# Shaping a nanobody interface against Tudor 1

A phenylalanine on a β-strand marked the binding site, forming a nonpolar patch with nearby isoleucines and a cysteine. It belonged to the target, a TNase-like domain of ribonuclease TUDOR 1 from Arabidopsis thaliana.

Target sequence: RRIPAVVEYVLSGHRFKLYIPKITCSIAFSFSGVRCPGRGEPYSEEAISVMRRRIMQRDVEIEVETVDRTGTFLGSMWESRTNVATVLLEAGLAKMQTSFGADRIAEAHLLEQAERSAKNQKLKIWEN

Starting nanobody (VHH): ELQLVESGGGLVQAGGSLTVSCAASGFTFSNTIMGWSRQAPGKERELVAAIIGEGLTAYADTVKGRFTISRDNAKNTLYLQMNSLKPEDTAMYYCAKRTLVGDSYKYYWGQGTQVTVSG

Structure prediction before any mutation:
Amino acid sequence: RRIPAVVEYVLSGHRFKLYIPKITCSIAFSFSGVRCPGRGEPYSEEAISVMRRRIMQRDVEIEVETVDRTGTFLGSMWESRTNVATVLLEAGLAKMQTSFGADRIAEAHLLEQAERSAKNQKLKIWEN
Amino acid sequence: ELQLVESGGGLVQAGGSLTVSCAASGFTFSNTIMGWSRQAPGKERELVAAIIGEGLTAYADTVKGRFTISRDNAKNTLYLQMNSLKPEDTAMYYCAKRTLVGDSYKYYWGQGTQVTVSG
């Protein structure tokens, strides 16, 4: 079930602070099963820049799929009907977490195709 | 004054069901992030379910499909329906109000209600 949200800021390529207008509160949100390079790792800043340009201060839709131990909501996000994680995966700026479980992720096959495309082209994270 | 009072805990056999409740006061209940956490003896407190507003819910993997969080904003009450209970669900269950401060949550806890699953 998708819910309107506004991206307040981008904490990493896969972590965000979102405002939920319907309930007038902000949440910590992260992609389910998709991770960008951590701080100080190659391509970390590029992933953040791509996401800031794509979604910062924009209306998005989210689907919450689970919650982690720290209370961060995990899920999927769409902007202009595009699953935003595919932008990162297709560019070689993120990886899927094999341990997360694809059955827990919305549109998992679409994400897998995006990641495979980046791997086959040896983009960014996959260059070696 | 913010108050969270849990109730409804007890002894139940494995496979059984139980609902715990949390009466909330001293804040605007309807637009808050609420949750249930549990702590078994000798273990760390873990979040098991969270709810924002009236329809956004999330569950820890260990309880997904068995537990249901809900709220009644007219009664300022949070609920946790627990089905198919297992001995490992034995814990003190705490109602929590969560506030996002910066990029991390600050928690306000109730006193807890004990759930004991035998068998």

All structures and binding outcomes were computed, and none was tested by experiment. Residues are numbered sequentially along each chain, not by an antibody scheme.

## 1. Y107L

In the binder's CDR3, Tyr107 hydrogen-bonded to the backbone of target Thr70. With leucine there, predicted affinity rose slightly, and the variant became the working design. Leu107 made no lasting contact, but binder Arg98 shifted its hydrogen bond from the backbone of target Gly71 to that of Thr70, perhaps compensating for the lost tyrosine.

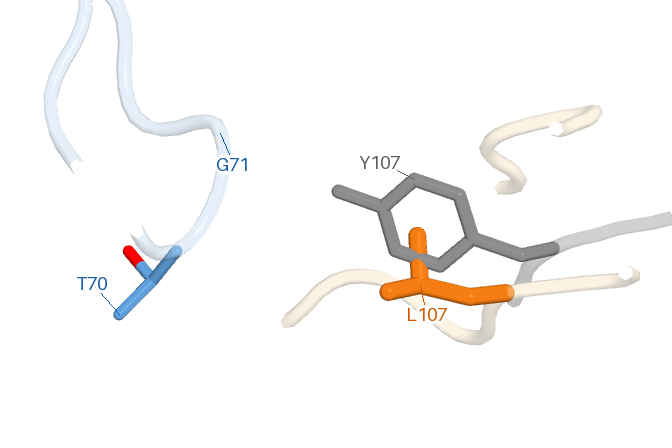
Y107L beside target Thr70 and Gly71, with the old side chain gray, the new one orange and target residues blue. Only one of the repeated predictions is pictured each time, with dashes for its possible hydrogen bonds; the description keeps to bonds found in a majority of the models.

## 2. I52T

Ile52 of CDR2 lay against target Ile23, Cys25, Ile27 and Phe73. The threonine variant ranked far lower and was dropped. The model could not place it reliably, so a loss of nonpolar packing in this background was only a possible explanation.

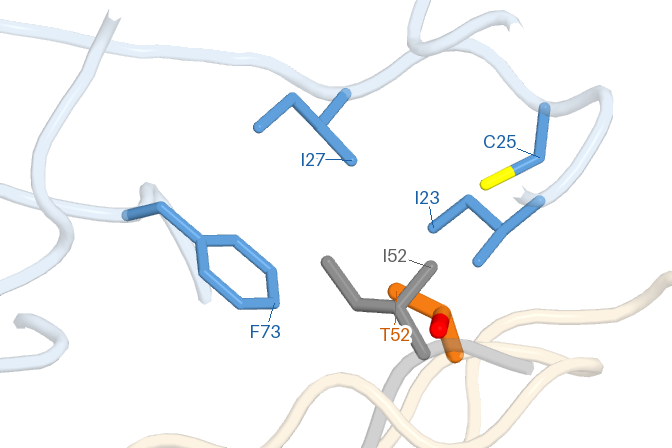
I52T with target Ile23, Cys25, Ile27 and Phe73.

## 3. I52T/E54G/T57A/R98L

The same replacement of Ile52 was combined with changes at binder Glu54 and Thr57, which had no stable contacts, and Arg98, which bonded to the backbone of target Thr70. Predicted affinity rose sharply, and all four replacements were carried forward.

Thr52 rested on target Ile23 and Cys25, Gly54 grazed Ile23, Leu98 grazed Gly71, and Ala57 remained free. Binder Asp103 gained a backbone hydrogen bond with target Arg15. Since I52T alone had been disfavored, its effect evidently depended on context. Glycine may have let CDR2 settle differently, but no single replacement could be credited.

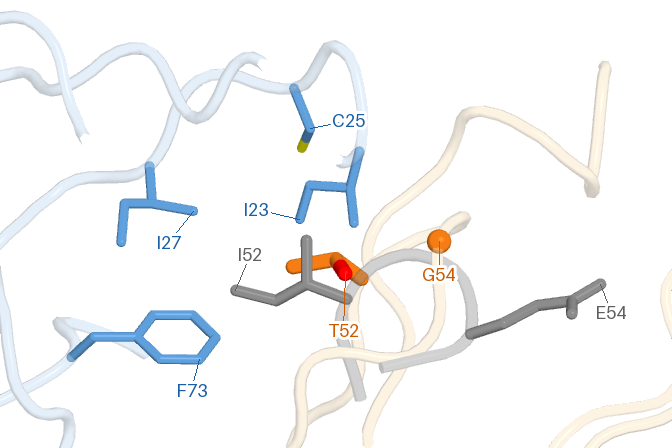
I52T and E54G with target Ile23, Cys25, Ile27 and Phe73.

## 4. N31T

Asn31 of CDR1 had no persistent partner on the target. Threonine left the ranking essentially unchanged and was not retained. It too stayed off the target, which probably explained the indifference despite some shifted contacts elsewhere.

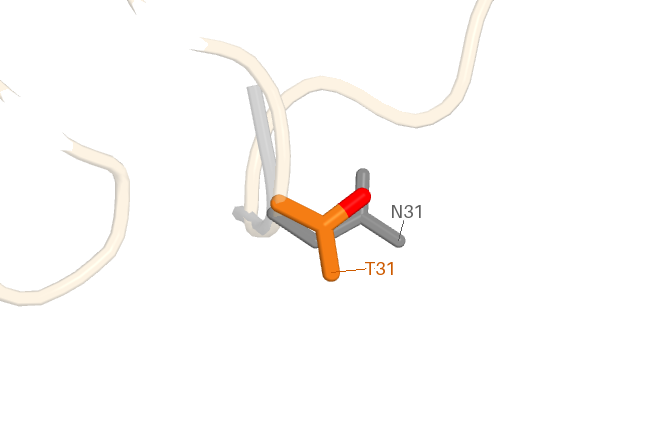
N31T, with no target residue near enough to be drawn.

## 5. G54V

Binder Gly54 only brushed target Ile23. Valine gave a much poorer predicted binder, so glycine stayed. Although Val54 packed against Ile23, binder Ile33 and Thr52 both lost target Cys25, and binder Glu44 lost its salt bridge to target Arg69. The branched side chain may have displaced the loop or restricted its backbone.

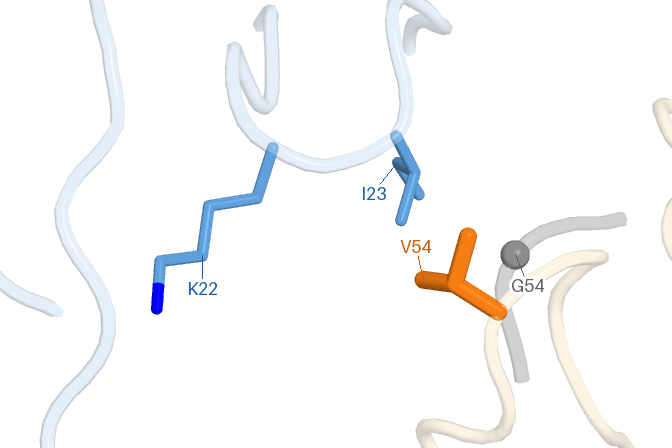
G54V beside target Lys22 and Ile23.

## 6. L98G/T99D/K106Y/L107H

In CDR3, Leu98 lightly touched target Gly71 and Leu107 skimmed Arg69 and Thr70, while Thr99 and Lys106 had no regular partners. The calculation strongly disfavored the combination, which was discarded. Of the new residues, only Tyr106 engaged the target, at Gly71. Binder Leu100 lost target Lys17, Asp103 lost Leu11, and the Glu44 salt bridge disappeared. CDR3 had perhaps rearranged, though the responsible replacement could not be identified.

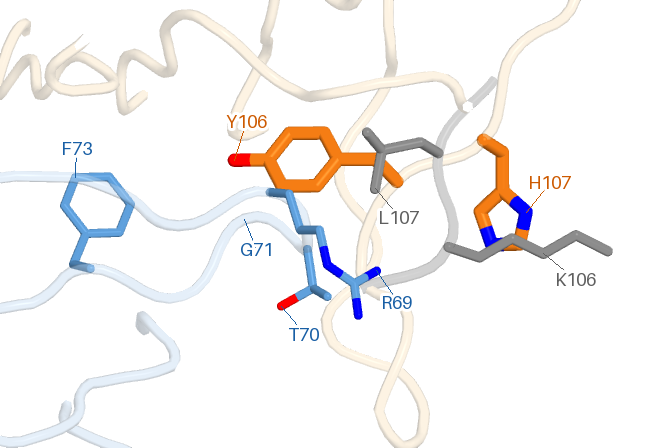
K106Y and L107H with target Arg69, Thr70, Gly71 and Phe73.

## 7. L56I/Y59M

Binder Leu56 contacted target Ile3 and Ile23, and binder Tyr59 formed backbone hydrogen bonds with Thr66 and Val67. The double replacement ranked higher and became the working design. Ile56 additionally reached target Ile20, whereas Met59 kept only marginal contact with Thr66 and Val67. Binder Thr52 gained target Phe73 and Ala58 gained Thr66, suggesting a closer fit of CDR2 without showing which replacement produced it.

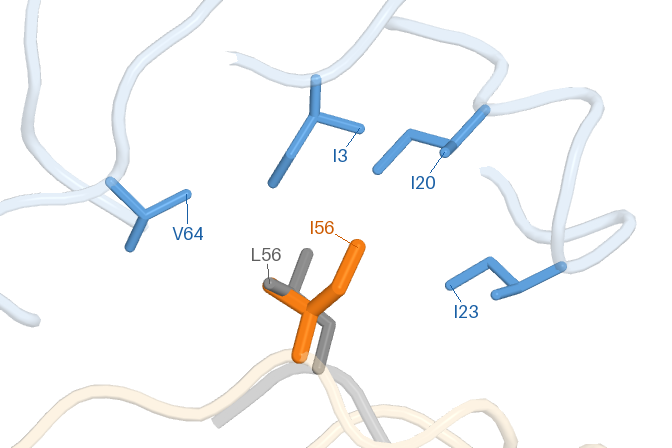
L56I among target Ile3, Ile20, Ile23 and Val64.

## 8. G54V

Binder Gly54, still just touching target Ile23, was replaced by valine in the updated background. Predicted affinity fell steeply, and the variant was set aside. Val54 again gained Ile23 while binder Ile33 and Thr52 lost Cys25, and Ile56 also lost target Ile20. The repetition supported the inference that bulk here disturbed neighboring packing.

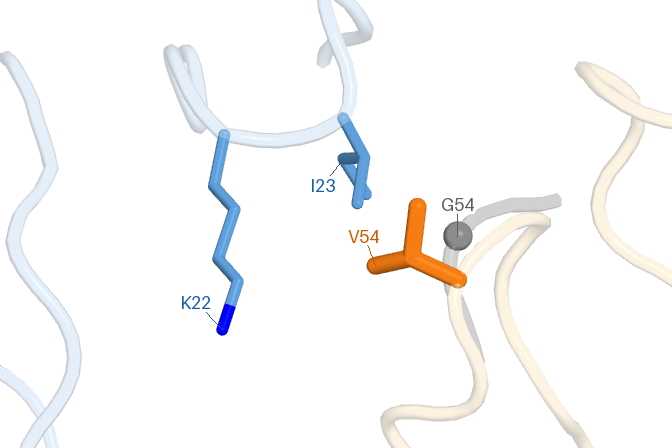
G54V with target Lys22 and Ile23.

## 9. I33T/T52I/A57T/M59Y

Binder Ile33 touched target Cys25, and Thr52 touched Ile23, Cys25 and Phe73. Ala57 made glancing contact with target Val64, as Met59 did with Thr66 and Val67. By the model, this variant was far less likely to bind, and it was not kept.

Ile52 reached target Ile27 and Tyr59 regained its bond to Thr66, but Thr33 only grazed Phe73 and Thr57 had no partner. Neither position 33 nor 52 held Cys25, and binder Ile56 lost Ile20 and Ile23. These nonpolar losses plausibly outweighed the new backbone hydrogen bonds.

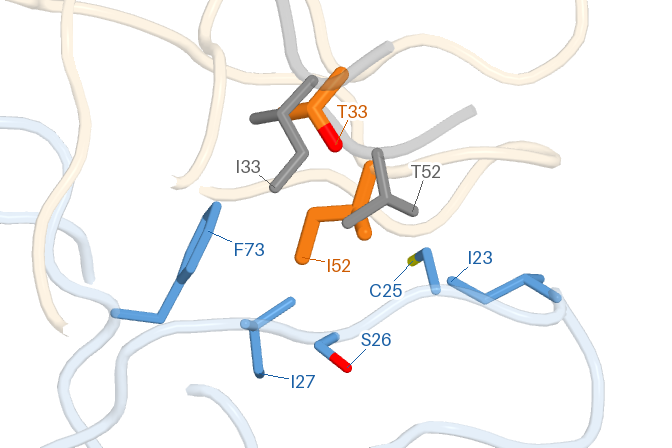
T52I and I33T with target Ile23, Cys25, Ser26, Ile27 and Phe73.

## 10. L100Q

Leu100 of CDR3 lay across target Lys17, Ser26 and Ile27. Glutamine ranked lower, and leucine remained. Gln100 retained only a faint contact with Lys17, probably because its polar amide was less suited to covering isoleucine and the aliphatic stem of lysine.

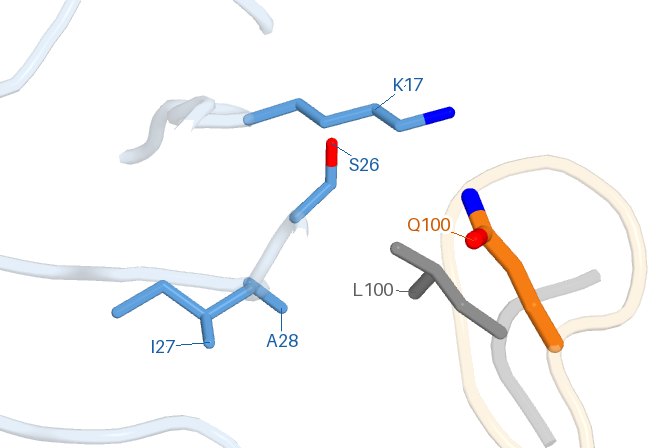
L100Q with target Lys17, Ser26, Ile27 and Ala28.

## 11. I33W

Ile33 of CDR1 rested on target Cys25. Tryptophan was heavily disfavored by the calculation and was not adopted. Its ring reached Cys25, Ile27 and Phe73, but binder Thr52 lost Cys25 and Ile56 lost target Ile20 and Ile23. The indole seemed to win its contacts by crowding out CDR2.

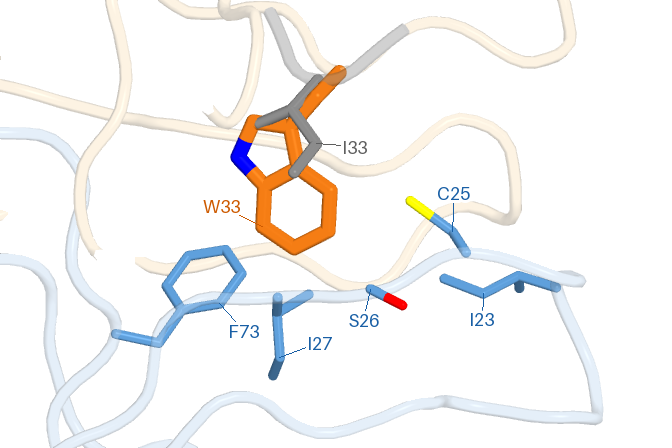
I33W with target Ile23, Cys25, Ser26, Ile27 and Phe73.

## 12. A58L

Binder Ala58 sat against target Thr66, Val67 and Phe73. Leucine caused a large fall in predicted affinity, leaving the working design unchanged. No dependable bound arrangement emerged, but a space that fitted a methyl group may have been too tight for leucine.

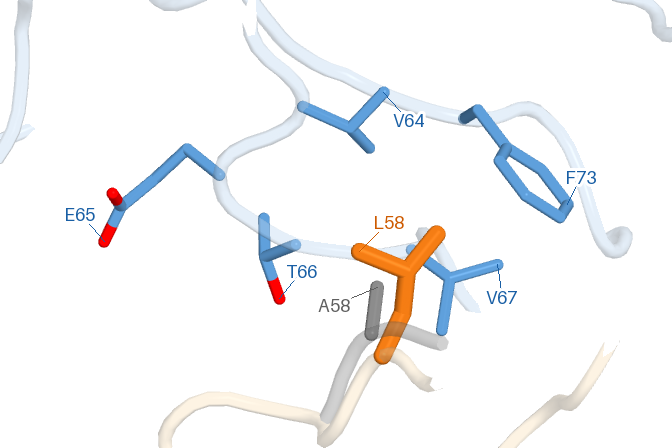
A58L with target Val64, Glu65, Thr66, Val67 and Phe73.

## 13. M59Y

Binder Met59, in light contact with target Thr66 and Val67, was returned to tyrosine alone. The result was a poorer predicted binder, so methionine was retained. The backbone bond to Thr66 returned, but binder Thr52 lost target Phe73 and Ile56 lost Ile3. Methionine therefore appeared to help indirectly, through its neighbors' packing.

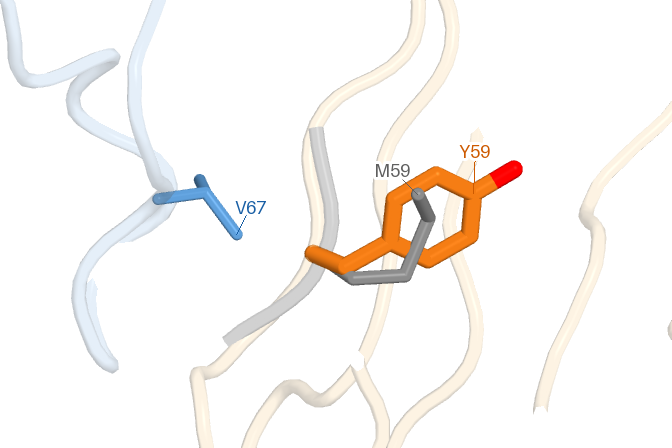
M59Y beside target Val67.

## 14. I56L

Binder Ile56 contacted target Ile3, Ile20 and Ile23. Predicted affinity held about level with leucine, and the working design kept isoleucine. Leu56 exchanged Ile20 for Val64, suggesting that either aliphatic shape served and that the gain in variant 7 came mainly from Y59M.

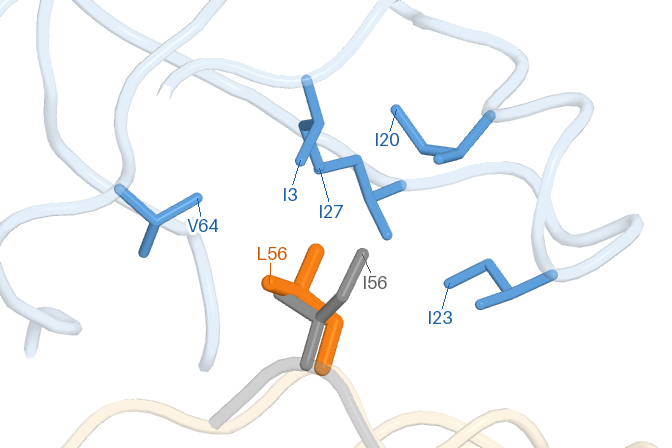
I56L among target Ile3, Ile20, Ile23, Ile27 and Val64.

## The resulting design and the target's preferences

The best design was variant 7, which carried I52T/E54G/L56I/T57A/Y59M/R98L/Y107L. It ranked far above the start and had a confidently predicted interface.

Its sequence: ELQLVESGGGLVQAGGSLTVSCAASGFTFSNTIMGWSRQAPGKERELVAAITGGGIAAMADTVKGRFTISRDNAKNTLYLQMNSLKPEDTAMYYCAKLTLVGDSYKLYWGQGTQVTVSG

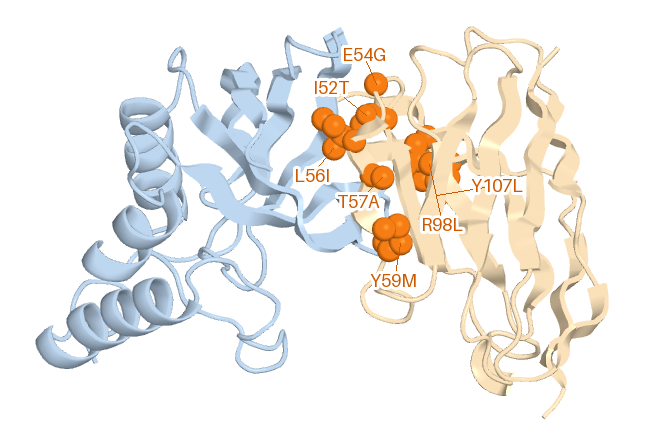
The whole complex, with the target pale blue, the binder pale orange and side chains that differ from the start as orange spheres.

The predictions favored modestly sized side chains over the target's nonpolar patch: binder Ile33 on Cys25, Ala50 and Ala58 on Phe73, and isoleucine or leucine at position 56 on Ile3 and Ile23. Thr52 spanned the patch but was favored only with its accompanying replacements. Glycine was preferred at binder position 54, methionine at 59 and leucine at 100.

Around this core, binder Glu44 and Asp61 formed salt bridges with target Arg69 and Arg104, while Lys64, Asp103 and Tyr105 supplied hydrogen bonds involving backbone atoms. None of these positions was varied.

The calculations disfavored added bulk at binder positions 33, 54 and 58, a polar amide at 100, and the combined rewriting of CDR3. A new contact at one position repeatedly failed to raise predicted affinity when neighboring residues lost theirs.